The target is a plasmid stabilization protein from Opitutae; the sequence shown may be one domain of it.

Target, numbered from its first residue: MPVELRLSKRFLKSLQKLSDEEHARVEDALIRLQKIWGAPHQHTGLSIRRLHSGYFECRAGLDLRIVYRISLDGLEIVLAGNHDDVRRLLRNE

Starting binder, a nanobody, numbered straight along the chain rather than by an antibody scheme: QVQLQESGGGLVQAGGSLRLSCAASGSTKSISIVTWYRQAPGKQREWVATMFRDGYKFYASSVEGRFTLSRDNAKNTVYLQMNSLKPEDTAVYYCNLIRSGGTYWGQGTQVTVSS

Folding the sequences together gives this model.
Amino acid sequence: MPVELRLSKRFLKSLQKLSDEEHARVEDALIRLQKIWGAPHQHTGLSIRRLHSGYFECRAGLDLRIVYRISLDGLEIVLAGNHDDVRRLLRNE
Amino acid sequence: QVQLQESGGGLVQAGGSLRLSCAASGSTKSISIVTWYRQAPGKQREWVATMFRDGYKFYASSVEGRFTLSRDNAKNTVYLQMNSLKPEDTAVYYCNLIRSGGTYWGQGTQVTVSS
Repeated sequence: MPVELRLSKRFLKSLQKLSDEEHARVEDALIRLQKIWGAPHQHTGLSIRRLHSGYFECRAGLDLRIVYRISLDGLEIVLAGNHDDVRRLLRNE
Repeated sequence: QVQLQESGGGLVQAGGSLRLSCAASGSTKSISIVTWYRQAPGKQREWVATMFRDGYKFYASSVEGRFTLSRDNAKNTVYLQMNSLKPEDTAVYYCNLIRSGGTYWGQGTQVTVSS
């Protein structure tokens, strides 16, 4: 059963600075994340990592990451961005 | 330069349906990422649904199964089909287009669902 993804305002705003190619990579990563929720991830190309403050990160490209957190009802997608964007997010937690 | 126009709002009884349109003009480029938000008086703007360039769709849990996104690329228009409407769906609905180099907003269309 695919997990529900909730797209936060912060995530949608973060897309504004990304290229059209990066938008396509984010889309693909979200589809894969939804399909494999709870499964081992080493064969998916997502490179899922646990971060501080209850966040998780998966890769959507070479320097493009998606940060999310887990709730009772599914996943909340918080940010798409590069390494520095993720560090900035975590610093404010 | 892209201009967005929402239409299709109105007054409907609970259980009814409306179809909202978000038409883009002034650009030859394809629609990229389209998001519908809604805002009821005195409340914060709420995410409703998003469609990505390749047509994959994400919905808020409060509208999942009742609302459906679609688009007509020839008309540069995205539709939000709203079924089984409830009074809590009453709001001004806004479409937002995101693509490389910019974001664009429509002016909004009022949806009122009477009990």

Every structure and every binding outcome described here was computed by a structure prediction model; none was measured in a laboratory.

## Trial 1: Phe52→Tyr, Tyr59→Asp

Here is the call for Phe52→Tyr together with Tyr59→Asp: predicted binding is far down. Both residues belong to CDR2 of the binder. In the template, which is still the starting design, Phe52 rests against the target's Phe11, Leu15, Val26, Glu27 and Leu30, a largely greasy patch on its helices. Tyr59 makes only slight contact with Leu5. With both replacements the model finds no placement it trusts, so there are no new contacts to compare. Tyrosine's added hydroxyl may suit such a greasy patch poorly, but the negative charge brought in at position 59 could equally be responsible. The template is unchanged.

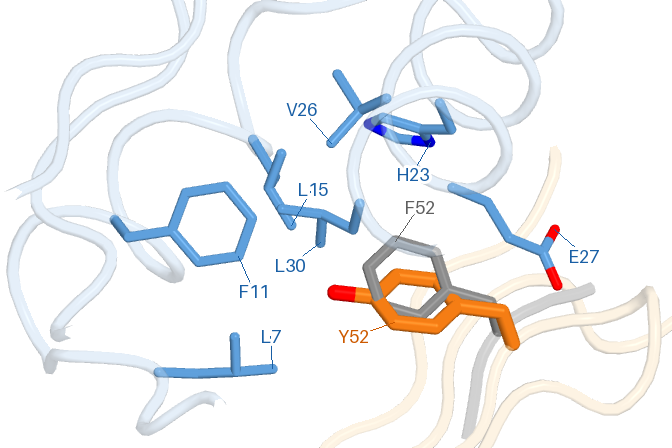
The binder's Phe52→Tyr replacement, laid onto the earlier design's pose, with the old side chain gray, the new one orange and target residues Leu7, Phe11, Leu15, His23, Val26, Glu27 and Leu30 blue. The close-ups each come from a single predicted structure, whose polar contacts are dashed; only those that persist from model to model count as bonds in the text.

## Trial 2: Arg53→Pro, Tyr56→Ser, Phe58→Tyr

Carrying Arg53→Pro, Tyr56→Ser and Phe58→Tyr, the nanobody is probably a far weaker binder than the template. All three positions are in CDR2. Arg53 forms a salt bridge with the target's Asp20. Tyr56 hydrogen-bonds to Glu27 through its backbone, lies against Glu27 and Ile31, and hydrogen-bonds to Gln34. Phe58 covers Leu5, Leu7 and Leu30. The triple variant yields no dependable pose. Proline cannot carry arginine's positive charge, so the salt bridge must go, yet with three replacements made at once the trial cannot say which one matters. The template stays as it was.

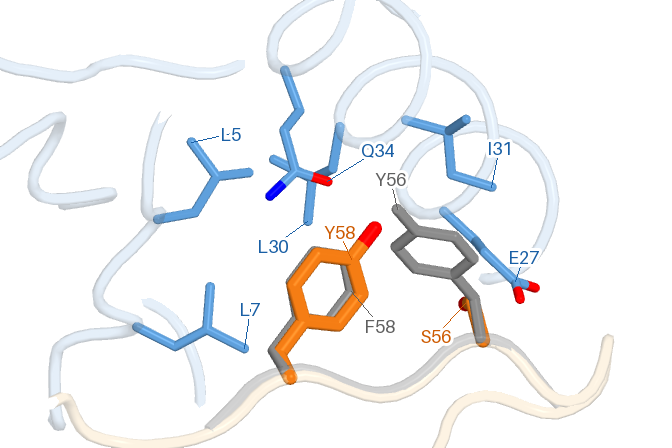
The binder's Phe58→Tyr and Tyr56→Ser replacements, laid onto the earlier design's pose, near target residues Leu5, Leu7, Glu27, Leu30, Ile31 and Gln34.

## Trial 3: Ile31→Thr, Phe58→Tyr, Ile98→Leu

The variant with Ile31→Thr, Phe58→Tyr and Ile98→Leu is expected to associate with the target far less readily than the template does. Ile31, in CDR1, has no steady contact with the target. Phe58 lies on Leu5, Leu7 and Leu30, and Ile98, in CDR3, on Leu12, Leu15 and Gln16. Again the model offers no pose worth reading. Isoleucine and leucine are both greasy and equal in size, so the change at 98 looks mild on paper. The contacts do not explain the size of the drop, and the replacements cannot be separated. The template is retained.

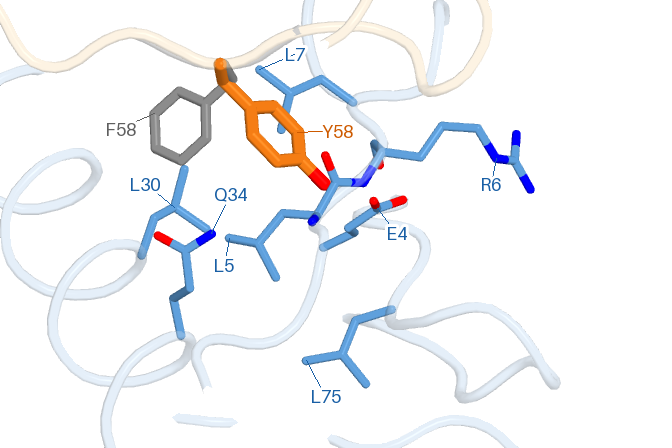
The binder's Phe58→Tyr replacement, laid onto the earlier design's pose, near target residues Glu4, Leu5, Arg6, Leu7, Leu30, Gln34 and Leu75.

## Trial 4: Asp54→Gly

If the template is edited by Asp54→Gly, it is predicted to bind the target more strongly. Asp54, in CDR2, hydrogen-bonds to the target's Glu27 through its backbone, but its side chain also holds a negative charge close to the negative charge of Glu27. Gly54 keeps the backbone hydrogen bond and has no side chain to repel anything. Relief of that repulsion is the likely reason for the gain. Elsewhere in the binder, Ser32 now hydrogen-bonds to His23, Ile33 reaches Leu15, and Gly55 adds a backbone hydrogen bond to Glu27. This was the only replacement, so the gain belongs to it. The template now carries Gly54.

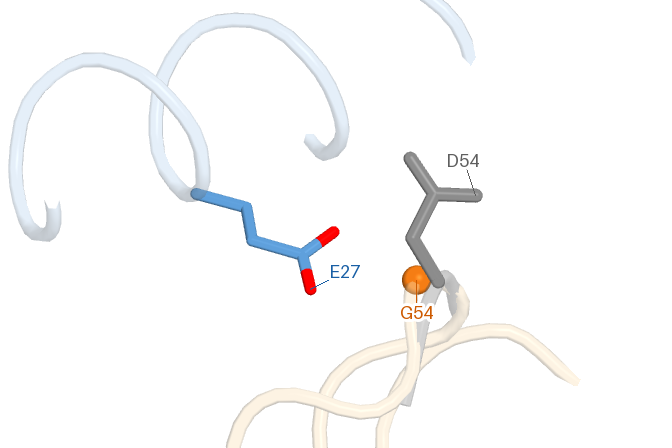
The binder's Asp54→Gly replacement beside target residue Glu27.

## Trial 5: Tyr56→Ser, Ile98→Leu, Gly101→Arg

Here is the call for Tyr56→Ser, Ile98→Leu and Gly101→Arg: predicted binding is up. Tyr56 had a backbone hydrogen bond to the target's Glu27 and lay against Glu27 and Ile31. Ser56 keeps all of that and adds a side-chain hydrogen bond to Glu27. In CDR3, Leu98 still covers Leu15 and Gln16 but no longer Leu12, while residue 101 only grazes Gln16, whether glycine or arginine. The new hydrogen bond is the clearest gain, and a small polar serine plausibly suits the charged Glu27, though the three replacements share the credit. Ser56, Leu98 and Arg101 join Gly54 in the template.

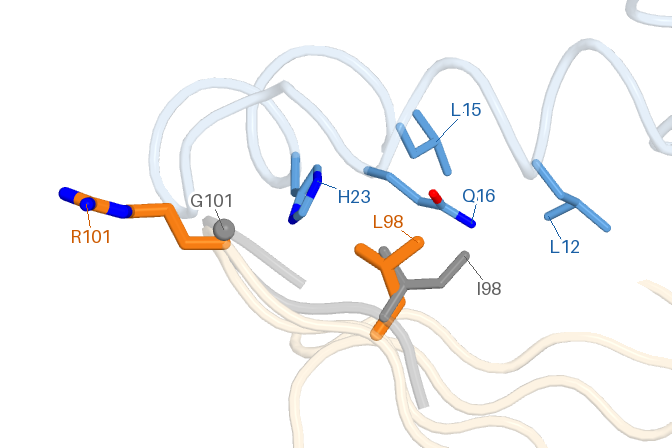
The binder's Ile98→Leu and Gly101→Arg replacements near target residues Leu12, Leu15, Gln16 and His23.

## Trial 6: Ile33→Val, Ser56→Asn

Carrying Ile33→Val and Ser56→Asn, the nanobody is probably about as good a binder as the template. Ile33, in CDR1, lies against the target's His23; Val33 does the same and also meets Leu15. Asn56 reproduces every contact of Ser56, including both hydrogen bonds to Glu27. Around them, Ser32 hydrogen-bonds to Asp20 and Phe58 touches Ile31, while Phe52 loses Phe11. The replacements preserve character, greasy for greasy and polar for polar, which fits the level result. Neither is adopted.

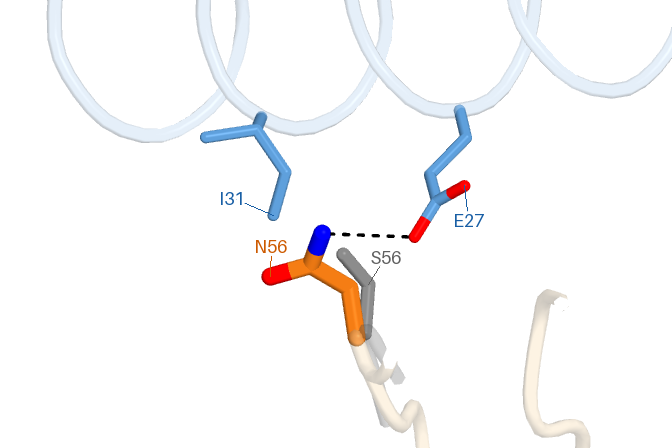
The binder's Ser56→Asn replacement near target residues Glu27 and Ile31.

## Trial 7: Phe52→Asn

The Phe52→Asn variant is expected to associate with the target far less readily than the template does. Phe52 spreads over the target's Phe11, Leu15, Val26, Glu27 and Leu30. Asparagine is smaller and polar, and with it the model can no longer place the binder with confidence. A polar side chain probably cannot replace the greasy surface that phenylalanine offers here. This replacement was made alone, so the predicted loss can be assigned to position 52. The template keeps Phe52.

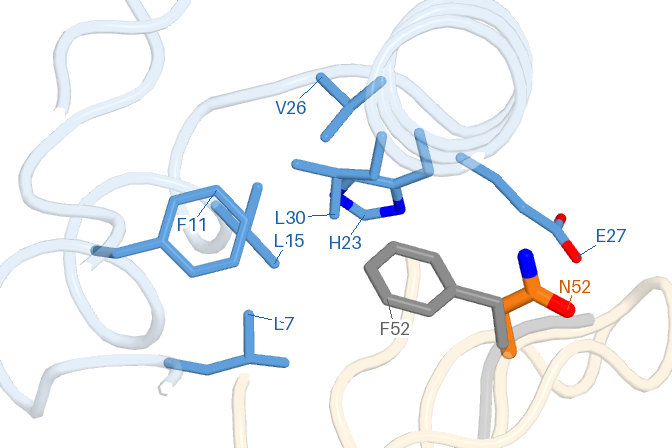
The binder's Phe52→Asn replacement, laid onto the earlier design's pose, near target residues Leu7, Phe11, Leu15, His23, Val26, Glu27 and Leu30.

## Trial 8: Ile33→Tyr, Phe58→Tyr, Tyr59→Asn

If the template is edited by Ile33→Tyr, Phe58→Tyr and Tyr59→Asn, it is predicted to bind the target far less strongly. Yet the new side chains lose nothing themselves. Tyr33 keeps His23, adds Leu15, and hydrogen-bonds to the backbone of His23. Tyr58 holds Leu5, Leu7 and Leu30 just as Phe58 did, and Asn59 skims Glu4 and Leu5. The losses fall on neighbors: Phe52 gives up Leu15, and Ser56 gives up Ile31. The larger ring at 33 may crowd Phe52, but the trial does not isolate it. The template stands.

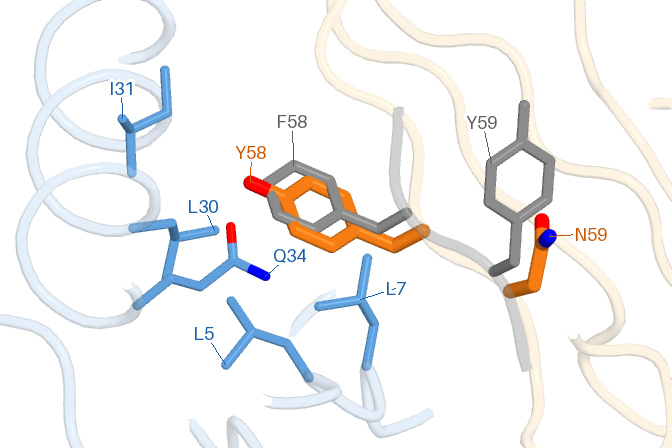
The binder's Phe58→Tyr and Tyr59→Asn replacements near target residues Leu5, Leu7, Leu30, Ile31 and Gln34.

## Trial 9: Ser32→Gly, Gly55→Ser, Leu98→Tyr

Here is the call for Ser32→Gly, Gly55→Ser and Leu98→Tyr: predicted binding is far down. Ser32, in CDR1, lightly touches the target's Asp20 and His23, and Gly32 touches nothing steadily. Gly55, in CDR2, gives Glu27 a backbone hydrogen bond that Ser55 lacks. In CDR3, Tyr98 leaves Leu15 for Leu12 and Lys13 while keeping Gln16. The missing hydrogen bond to Glu27 is a plausible contributor, but three changes together leave the cause open. The template is unchanged.

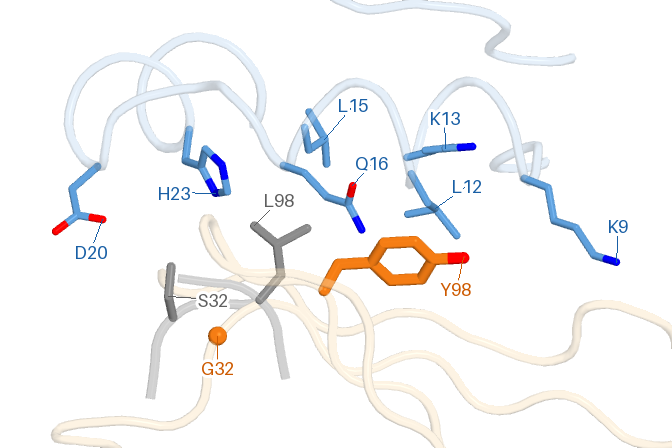
The binder's Leu98→Tyr and Ser32→Gly replacements near target residues Lys9, Leu12, Lys13, Leu15, Gln16, Asp20 and His23.

## Trial 10: Ile33→Tyr

Carrying Ile33→Tyr alone, the nanobody is probably a far weaker binder than the template. Tyr33 still lies on the target's His23 and gains Leu15, while Phe52 loses Leu15. Ser61 of the binder also picks up a hydrogen bond and packing with Glu4. Counted simply, these contacts do not explain so large a drop. Tyrosine is bulkier and more polar than isoleucine, and may fit poorly beside Phe52. As a single replacement, it does place the predicted loss at position 33. Ile33 remains in the template.

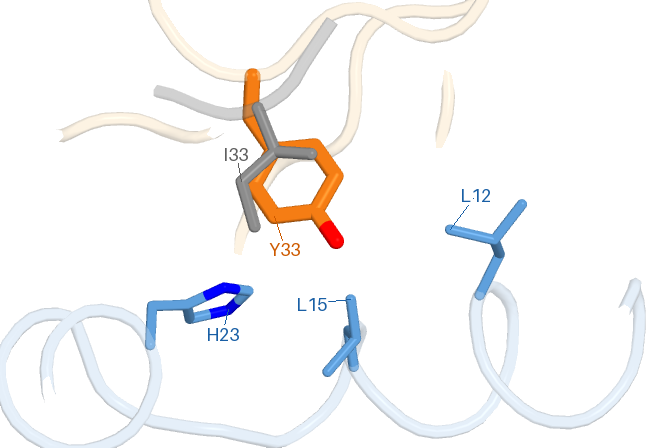
The binder's Ile33→Tyr replacement near target residues Leu12, Leu15 and His23.

## Trial 11: Arg53→Pro, Ser56→His, Thr103→Asn

The variant with Arg53→Pro, Ser56→His and Thr103→Asn is expected to associate with the target about as readily as the template does. Pro53 loses the salt bridge to Asp20 and merely brushes Glu27. His56 keeps both hydrogen bonds to Glu27 and the packing on Glu27 and Ile31. In CDR3, Thr103 lies against Gln16, which Asn103 hardly meets. The preserved contacts at 56 may help hold the binder in place. Within this combination, at least, the salt bridge seems dispensable. None of the three is carried forward.

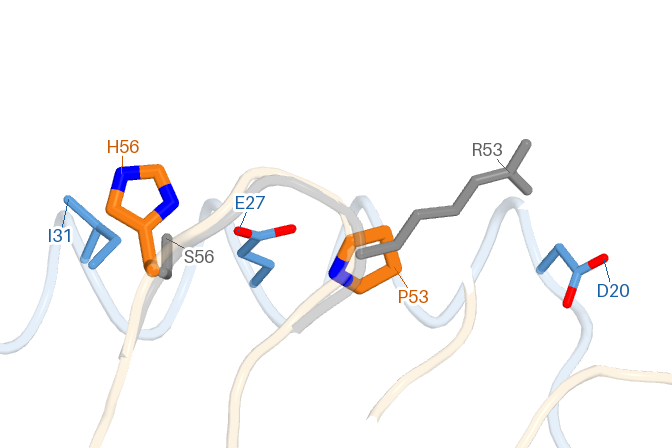
The binder's Ser56→His and Arg53→Pro replacements near target residues Asp20, Glu27 and Ile31.

## Trial 12: Leu98→Val

If the template is edited by Leu98→Val, it is predicted to bind the target about as strongly as before. Val98 covers the same two target residues as Leu98, Leu15 and Gln16. Valine is slightly smaller but equally greasy, which probably explains why so little changes. The template keeps Leu98.

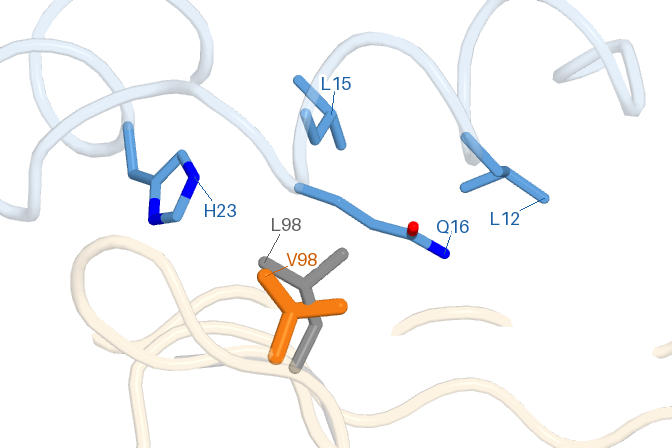
The binder's Leu98→Val replacement near target residues Leu12, Leu15, Gln16 and His23.

## Trial 13: Phe52→Trp, Arg53→Phe, Tyr59→Arg

Here is the call for Phe52→Trp, Arg53→Phe and Tyr59→Arg: predicted binding is far down. Trp52 keeps every target contact of Phe52 and adds His23. Phe53 forfeits the salt bridge to Asp20 and touches nothing steadily; Arg59 only grazes Glu4. Nearby, Gly55 loses its backbone hydrogen bond to Glu27, and Ser56 leaves Ile31. Tryptophan's extra bulk may disturb this stretch of CDR2, although the joint change cannot prove it. The template is retained.

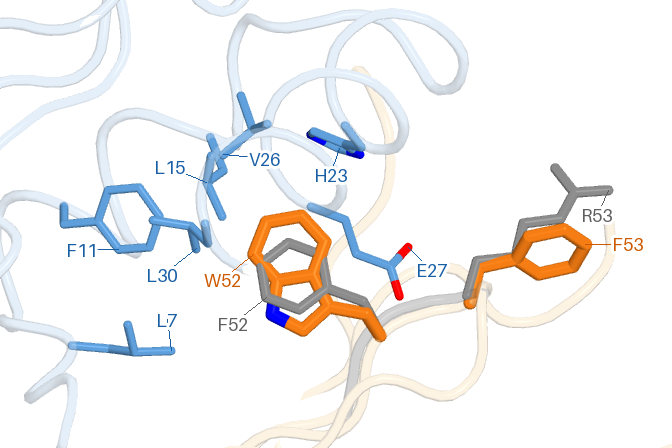
The binder's Phe52→Trp and Arg53→Phe replacements near target residues Leu7, Phe11, Leu15, His23, Val26, Glu27 and Leu30.

## Trial 14: Thr35→Phe, Phe52→His, Phe58→Tyr

Carrying Thr35→Phe, Phe52→His and Phe58→Tyr, the nanobody is probably a far weaker binder than the template. Thr35, in CDR1, only skims the target's Leu12, whereas Phe52 and Phe58 both cover greasy target residues. No trustworthy pose emerges. Histidine is more polar than phenylalanine and probably a poor substitute at 52, but the much larger side chain at 35 may also contribute. The template does not change.

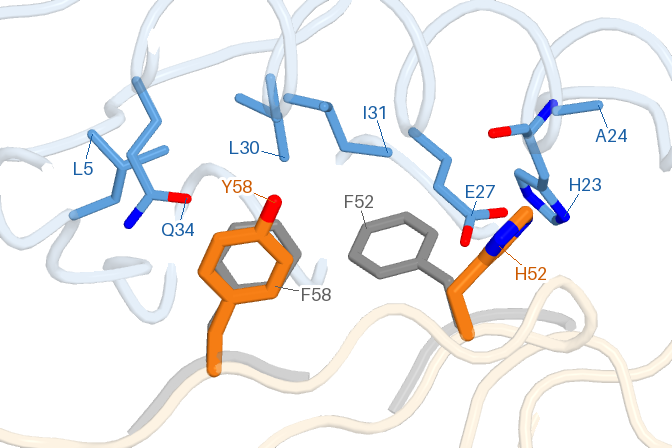
The binder's Phe52→His and Phe58→Tyr replacements, laid onto the earlier design's pose, near target residues Leu5, His23, Ala24, Glu27, Leu30, Ile31 and Gln34.

## Trial 15: Phe52→Thr, Arg101→His

The variant with Phe52→Thr and Arg101→His is expected to associate with the target far less readily than the template does. Thr52 swaps all of phenylalanine's packing for one hydrogen bond to Glu27, and His101 loses even the faint touch on Gln16. The whole binder shifts. Arg53 now hydrogen-bonds to His23 and to the backbone of Leu18, and Trp47 reaches Leu5, but Gly55 and Ser56 lose their backbone hydrogen bonds to Glu27, and Ser56 leaves Ile31. Threonine is probably too small to fill phenylalanine's place. The template stays.

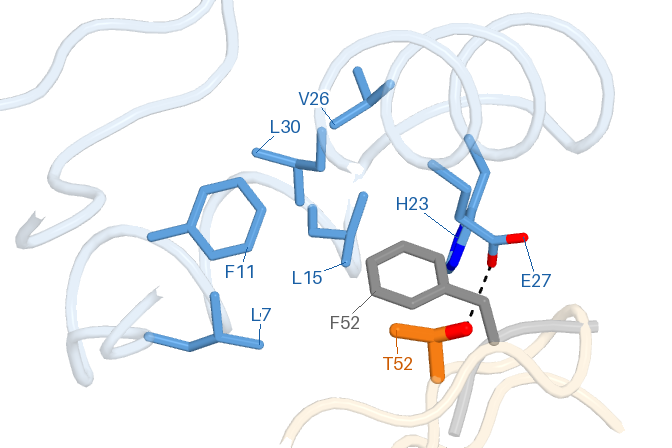
The binder's Phe52→Thr replacement near target residues Leu7, Phe11, Leu15, His23, Val26, Glu27 and Leu30.

## Trial 16: Phe58→Tyr, Ser100→Asn

If the template is edited by Phe58→Tyr and Ser100→Asn, it is predicted to bind the target more strongly. Tyr58 keeps Leu5, Leu7 and Leu30. In CDR3, Ser100 lay on Ser19; Asn100 instead packs on Asp20 and hydrogen-bonds to it through its own backbone, and its side chain hydrogen-bonds to the backbone of Asp20. Arg101 now engages Lys17 and pairs backbone to backbone with Leu18. In exchange, Phe52 loses Phe11 and Leu15, and Ser56 loses Ile31. The added polar contacts in CDR3 probably outweigh those losses, though the replacements were not tested apart. Tyr58 and Asn100 enter the template.

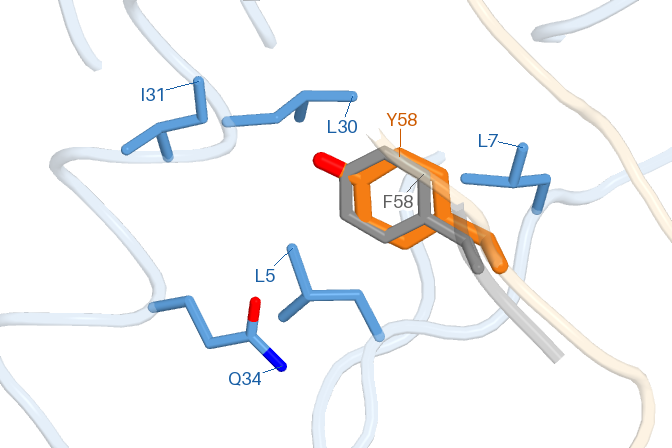
The binder's Phe58→Tyr replacement near target residues Leu5, Leu7, Leu30, Ile31 and Gln34.

## What this target wants from a binder

The last template is the best design overall, and it is predicted to bind far more strongly than the starting one. It carries Gly54, Ser56, Tyr58, Leu98, Asn100 and Arg101.

Final design: QVQLQESGGGLVQAGGSLRLSCAASGSTKSISIVTWYRQAPGKQREWVATMFRGGSKYYASSVEGRFTLSRDNAKNTVYLQMNSLKPEDTAVYYCNLLRNRGTYWGQGTQVTVSS

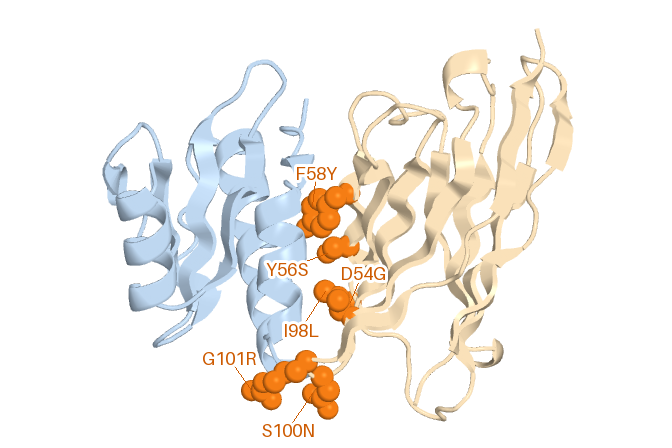
The whole final complex, with the target pale blue, the binder pale orange and the side chains that differ from the start shown as orange spheres.

The predictions favor a greasy center with polar contacts around it. At position 52 they favor phenylalanine: asparagine fails alone, and tyrosine, tryptophan, histidine and threonine all fail in company. Position 33 wants a modest aliphatic side chain; isoleucine serves, valine appears tolerated, and tyrosine is costly even by itself. Position 98 accepts leucine or valine, while tyrosine there appears only in a losing combination. At 58, tyrosine keeps phenylalanine's contacts with Leu5, Leu7 and Leu30, and its mixed record probably reflects its companions.

Around the target's Glu27, the predictions favor no negative charge at 54, glycine at 55, and a small or polar residue at 56 that can hydrogen-bond, with serine, asparagine and histidine all keeping those contacts. In CDR3, Asn100 and Arg101 reach Asp20, Lys17 and Leu18, and Arg101 also forms a salt bridge with Glu22, but their separate shares are unknown. Arg53 pairs with Asp20, yet one combination held level without it.

What to avoid, then, is polarity or a change of size at 52, bulk at 33, and negative charge facing Glu27. The binder's Glu64, close to the target's Glu4, is a similar clash of like charges that no trial has tested.